Nanobody substitutions at an interface with leucine-responsive regulatory protein

The starting design is a nanobody that lays its CDR3 loop along a strand of bacterial leucine-responsive regulatory protein, while CDR1, CDR2 and framework residues meet nearby helices and a loop. All structures and outcomes here are computed predictions, untested by experiment.

Target sequence: MSLNQVDRQILALIQKDASLSTAEIADKVGLSQSPCWRRISRLEQEGYIKGKVAILEPKKLGFDMLVYAHVRLSSHGRTQLAEFEELIQSYDEVTECYTMAGTMDFMLRIISKGIEGYEQFVRDKLLSLDYVQEVHSNVTMTCVKRSTSLPL

Starting nanobody: EVQLVESGGGLVKPGGSLRLSCAASGFTERIYFMAWFRQAPGKEREFVSAITRSGSTLYADSVKGRFTISRDNAKNSLYLQMNSLRAEDTAVYYCAAIVLIGILNYRKYWGQGTLVTVSS

This is the structural model for those sequences.
Amino acid sequence: MSLNQVDRQILALIQKDASLSTAEIADKVGLSQSPCWRRISRLEQEGYIKGKVAILEPKKLGFDMLVYAHVRLSSHGRTQLAEFEELIQSYDEVTECYTMAGTMDFMLRIISKGIEGYEQFVRDKLLSLDYVQEVHSNVTMTCVKRSTSLPL
Amino acid sequence: EVQLVESGGGLVKPGGSLRLSCAASGFTERIYFMAWFRQAPGKEREFVSAITRSGSTLYADSVKGRFTISRDNAKNSLYLQMNSLRAEDTAVYYCAAIVLIGILNYRKYWGQGTLVTVSS
Repeated sequence: MSLNQVDRQILALIQKDASLSTAEIADKVGLSQSPCWRRISRLEQEGYIKGKVAILEPKKLGFDMLVYAHVRLSSHGRTQLAEFEELIQSYDEVTECYTMAGTMDFMLRIISKGIEGYEQFVRDKLLSLDYVQEVHSNVTMTCVKRSTSLPL
Repeated sequence: EVQLVESGGGLVKPGGSLRLSCAASGFTERIYFMAWFRQAPGKEREFVSAITRSGSTLYADSVKGRFTISRDNAKNSLYLQMNSLRAEDTAVYYCAAIVLIGILNYRKYWGQGTLVTVSS
């Protein structure tokens, strides 16, 4: 089912402020509450809205180290990609993981408490795996922009 | 030219002790930390213990309290004191060196292994 313009307006509002009530959304898009509620419910059921979470301030919680790590597996480890993928799901420090085209096998977004926390994570959780051959770290400096919004 | 050479393996009875050594040579880059892995017959290679340049250690649960890792930074040598050995410790033991190839960029190198057999 393709999205119409009202659906896109609803998604645009919700992605910026999920605490808006149905009444507030309805008023902003020019609907009454009942039709608006049905549209929101449909968007949720069809999977356009995957969930709602609070956005936390990492620095205030001591998570001041954000690294994009590229991992290369050994030749034998590439037959064990599913094992690595499953392990990564269990690591809370890893907020994103992508398979990569090219010479590196994965890119991981890793958040930690200081450089010591990052080094400990890499040592204990990545380099301790026999099939992890290289880890290349791209340490971020200043967060200039980070948005969860799509350009609807 | 990069070499990791393990030594100290052998046959030992259950309850016995062995001390493994690993000498690192030919490295032009700084060794960040060193580790022992082992591979029992028919099994995948598994982590045993690691030690950073500053002396921080990590142990697999199966060896905690029985094995002690140490290193000599001046000699670029790694040691593993294995006490209270059990039959399940029988494996080829591999030395690994994790080298900094840039800021927070790591590459692992392997030795050829030394056999430890724990048997009556």

Numbering runs sequentially along each chain, without an antibody scheme. Binder residues 104 to 108 run beside target residues 133 to 137, joined by backbone hydrogen bonds. Each round makes a substitution in the parent, the best binder so far.

What happens with Y32H, in CDR1, where the tyrosine only grazes target E119 and R123? Predicted binding is about the same, and the parent stays. Histidine brushes E119 alone, suggesting that neither ring contributes much.

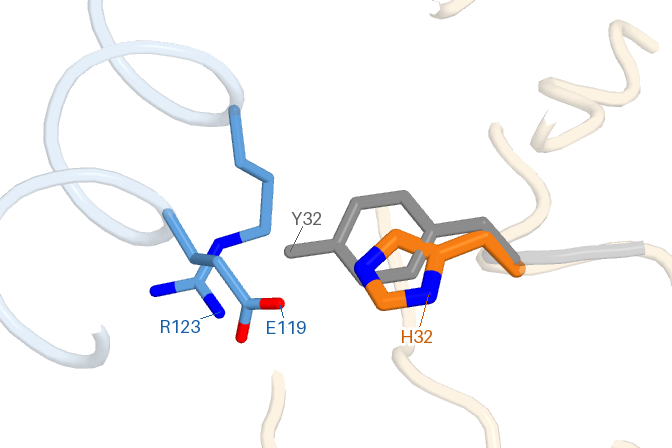
Y32H near target E119 and R123, with the old side chain gray, the new one orange and target residues blue. In every panel, a dashed line is a polar contact in that particular model; the description keeps to bonds found in a majority of the models.

CDR3 residue N105 rests against target H136 and hydrogen-bonds to the S137 backbone, so how does N105T fare? It is predicted to impair binding. Threonine touches and hydrogen-bonds to H136 but loses the S137 bond. Binder R107 also stops packing against target E134 and sits near the like-charged target R72. Any of these changes could contribute.

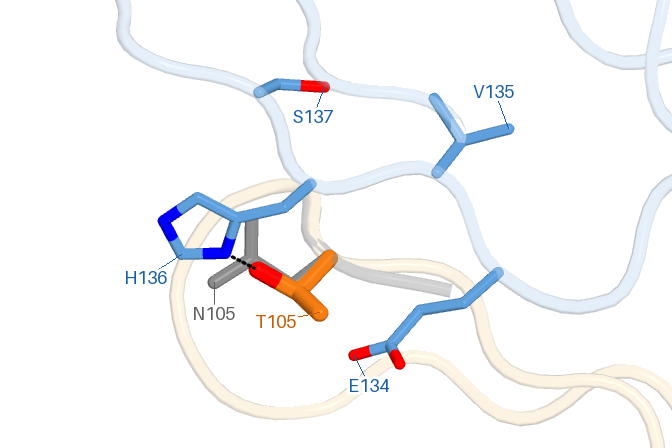
N105T beside target residues E134 to S137.

What does K108F do in CDR3, where lysine hydrogen-bonds to the backbone of target L127, L129 and V132 and pairs with Q133? The predicted loss is large, and the nanobody can no longer be placed reliably. Phenylalanine's ring cannot donate hydrogen bonds, so it probably leaves those backbone oxygens without a partner.

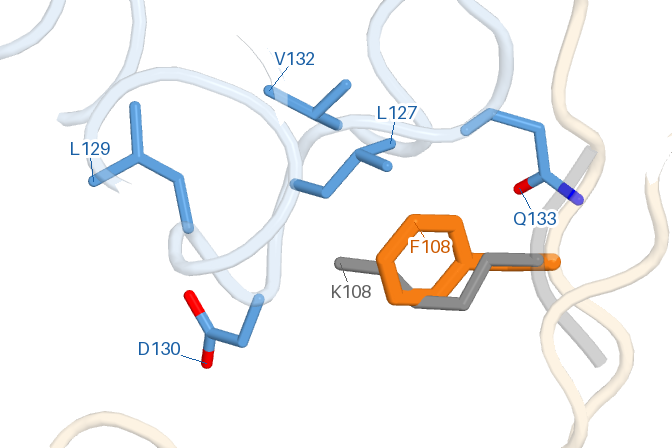
K108F with target L127, L129, V132 and Q133.

Nearby, binder Y106 lies against target V122, L127 and V135 and pairs with the V135 backbone; what follows from Y106G? Predicted binding is far weaker, with no dependable bound arrangement. Glycine likely both removes hydrophobic packing and makes the paired stretch of CDR3 more flexible.

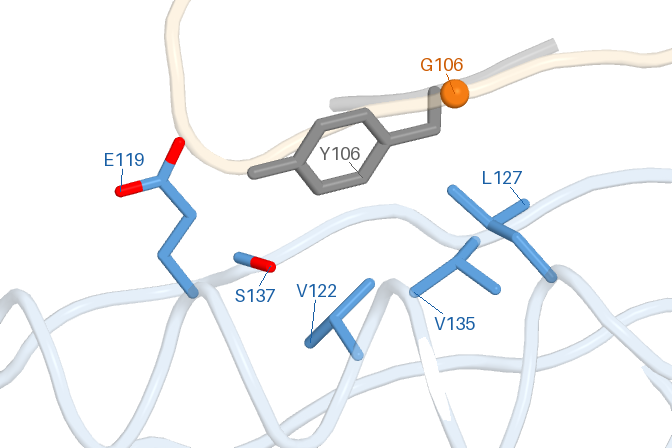
Y106G with target V122, L127 and V135.

How does I98T affect a CDR3 position that touches target L127? The predicted effect is neutral, and isoleucine stays. Threonine still reaches L127, so this contact seems to tolerate a smaller, more polar side chain.

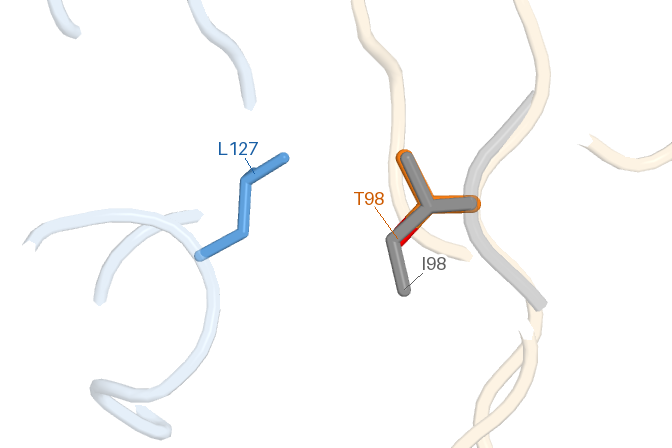
I98T beside target L127.

What if K108R replaces the lysine that bonds to the backbone of target L127, L129 and V132? The variant is predicted to bind more weakly. Arginine keeps the same partners, and binder R45 gains a salt bridge to target D130, so the contacts do not explain the loss. The broader charged group may fit this site less comfortably.

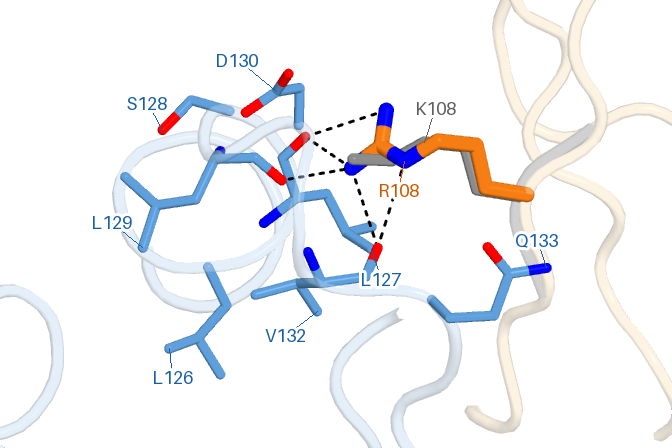
K108R among target L127, L129, V132 and Q133.

In CDR3, L104 nestles against target I115, Y118 and E119 while its backbone bonds to S137; what does L104F change? Predicted binding holds roughly level, so leucine remains. Phenylalanine preserves those contacts and adds packing with target M65, S137 and V139. There appears to be room for a ring, but no net reward for it.

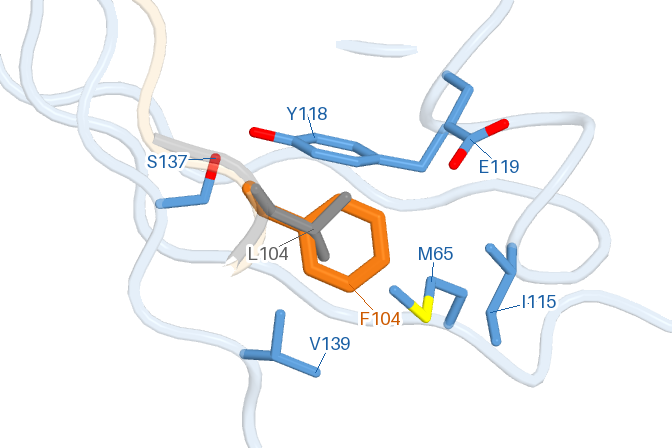
L104F with target M65, I115, Y118, E119, S137 and V139.

How does K108S compare with the lysine that reaches the target backbone at L127, L129 and V132? The predicted effect is negative. Serine retains the V132 bond and backbone pairing with Q133 but loses L127 and L129, probably because it is too short. A new salt bridge between binder R45 and target D130 apparently fails to compensate.

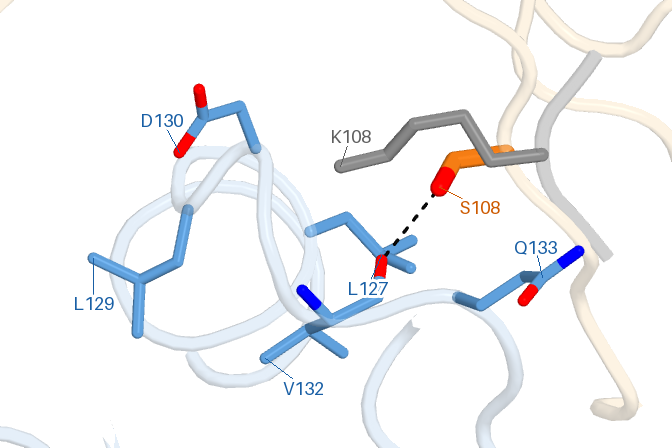
K108S with target L127, L129, V132 and Q133.

What comes of F33W, where the CDR1 phenylalanine leans on R123 and L127 of a target helix? It is predicted to improve binding, and W33 enters the parent. Tryptophan touches the same residues, leaving the cause unclear, though a ring with some polarity may suit this partly charged, partly hydrophobic surface.

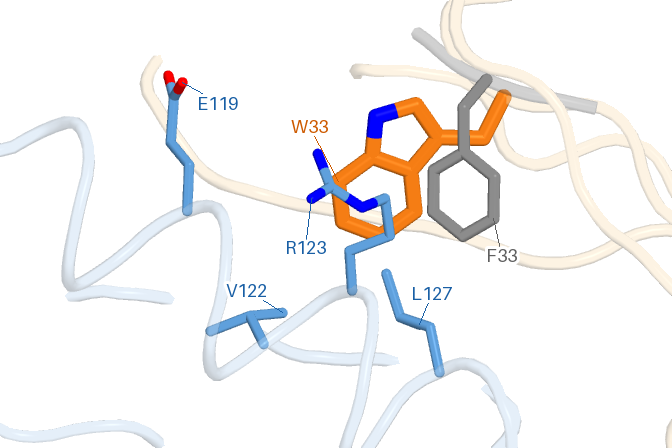
F33W facing target R123 and L127.

In CDR2, T52 also contacts target R123, so what does T52W do? Predicted binding is much weaker, and threonine stays. Tryptophan still meets R123, so the contacts offer no clear explanation. Its bulk may be hard to accommodate here.

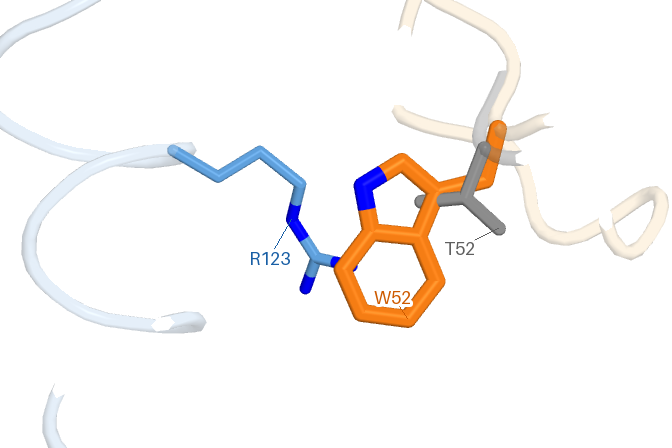
T52W beside target R123.

Binder Y32 has no consistent target contact in the current parent; how does Y32D fare? It brings a predicted gain and is carried forward with W33. Aspartate forms a salt bridge with target R123, although binder Y106 loses its packing against target V135. Charge pairing is the likely benefit, consistent with the neutral result for histidine in the earlier round.

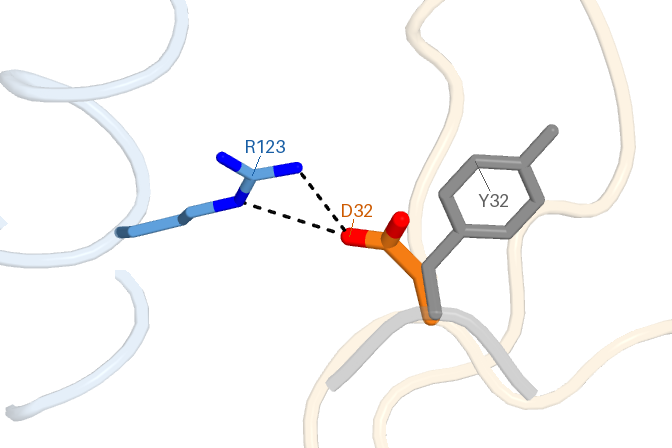
Y32D beside target R123.

What is the effect of L58V, where the CDR2 leucine sits against target D124? The variant is predicted to bind more weakly and is set aside. Valine only skims D124, and the salt bridge from binder D32 to target R123 disappears. Branching close to the backbone may disturb the neighboring interface.

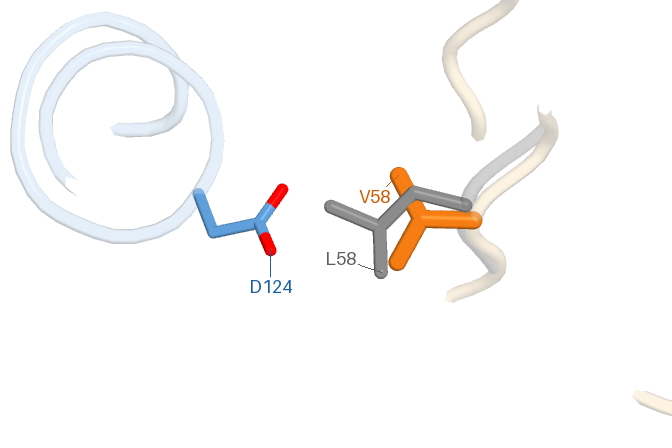
L58V beside target D124.

Binder W33 now touches target R123, L127 and S128; what happens with W33H? Predicted binding is stronger, and H33 joins D32 in the parent. Histidine keeps R123 and L127 but gives up S128, so added contact cannot explain the gain. Like tryptophan, it has a polar ring nitrogen that phenylalanine lacks, and it may offer that polarity in a better-fitting size.

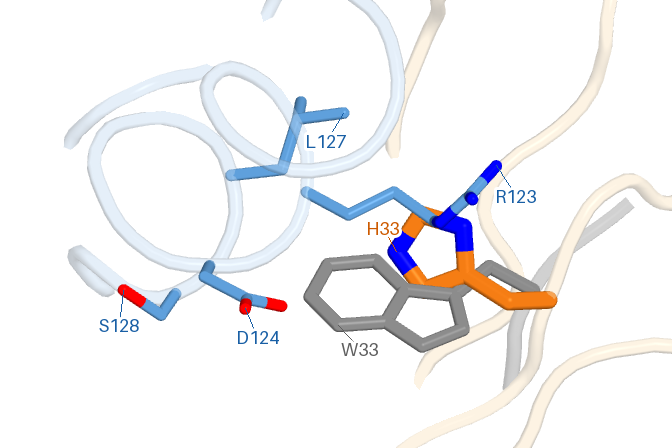
W33H with target R123, D124, L127 and S128.

How does L58N alter things at the leucine resting on target D124? Predicted binding is essentially unchanged, and leucine is retained. Asparagine makes only glancing contact with D124, as valine does. This suggests that valine's cost comes from its shape or the lost salt bridge more than from reduced contact with D124.

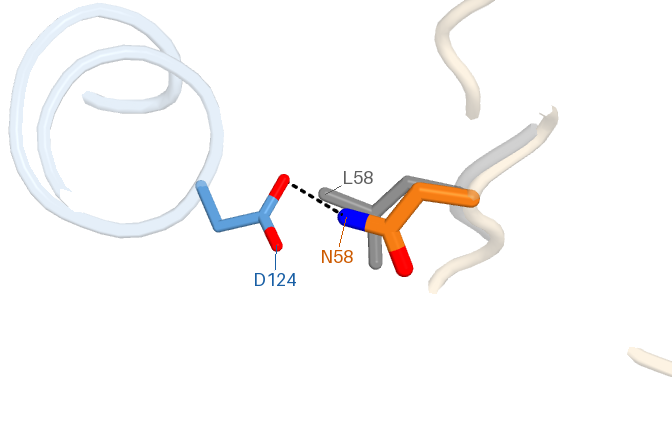
L58N beside target D124.

What does L104I do where the CDR3 leucine meets target I115, Y118 and E119? It is predicted to impair binding severely and is not kept. Isoleucine touches target S137 and keeps a hydrogen bond to it, but loses both the helix contacts and the backbone-to-backbone pairing. Unlike leucine and phenylalanine, it branches at the first side-chain carbon, which probably prevents it from settling into this site.

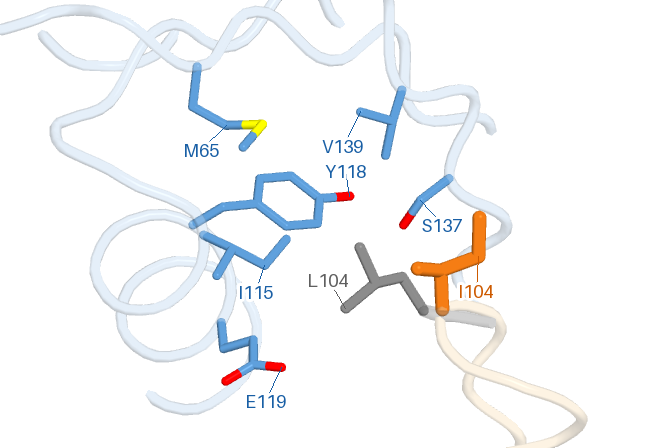
L104I with target I115, Y118, E119 and S137.

What about R30L, at a CDR1 arginine with no lasting target contact? Predicted binding scarcely changes, and the parent stands. Leucine does not engage the target either, presumably because this position lies outside the interface.

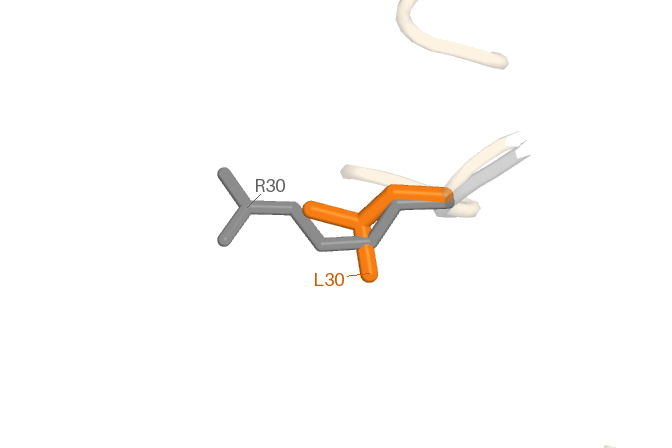
R30L, with no target residue near enough to be drawn.

The best design overall carries Y32D and F33H, the latter reached by way of tryptophan. It has a confidently modelled interface and is predicted to bind far more tightly than the start.

Final nanobody: EVQLVESGGGLVKPGGSLRLSCAASGFTERIDHMAWFRQAPGKEREFVSAITRSGSTLYADSVKGRFTISRDNAKNSLYLQMNSLRAEDTAVYYCAAIVLIGILNYRKYWGQGTLVTVSS

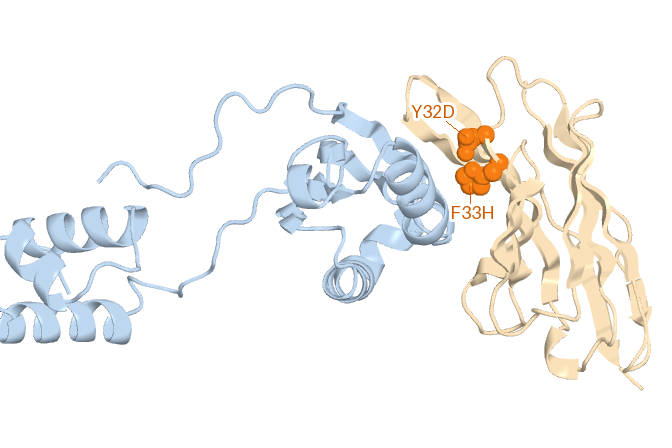
The final complex, with the target pale blue, the binder pale orange and the changed side chains D32 and H33 as orange spheres.

For this target, the predictions favor a CDR3 that pairs with the strand from Q133 to S137 and anchors its side chains alongside. Binder position 104 suits leucine or phenylalanine against target I115, Y118 and E119, while Y106 supplies a ring against target V122 and L127. At 108, lysine is the preferred partner for the target's backbone oxygens, ahead of even arginine. Between these anchors, asparagine is favored over threonine at 105, and R107 pairs with target E134.

Facing target R123 and L127, the predictions favor aspartate at binder position 32 and a compact, polar ring at 33. Positions 30 and 98 tolerate the substitutions tried, and 58 accepts leucine or asparagine. The changes to avoid, by the same predictions, are branching next to the backbone at 58 or 104, a bulky tryptophan at 52, glycine at 106 and, among the replacements for K108, a nonpolar ring most of all.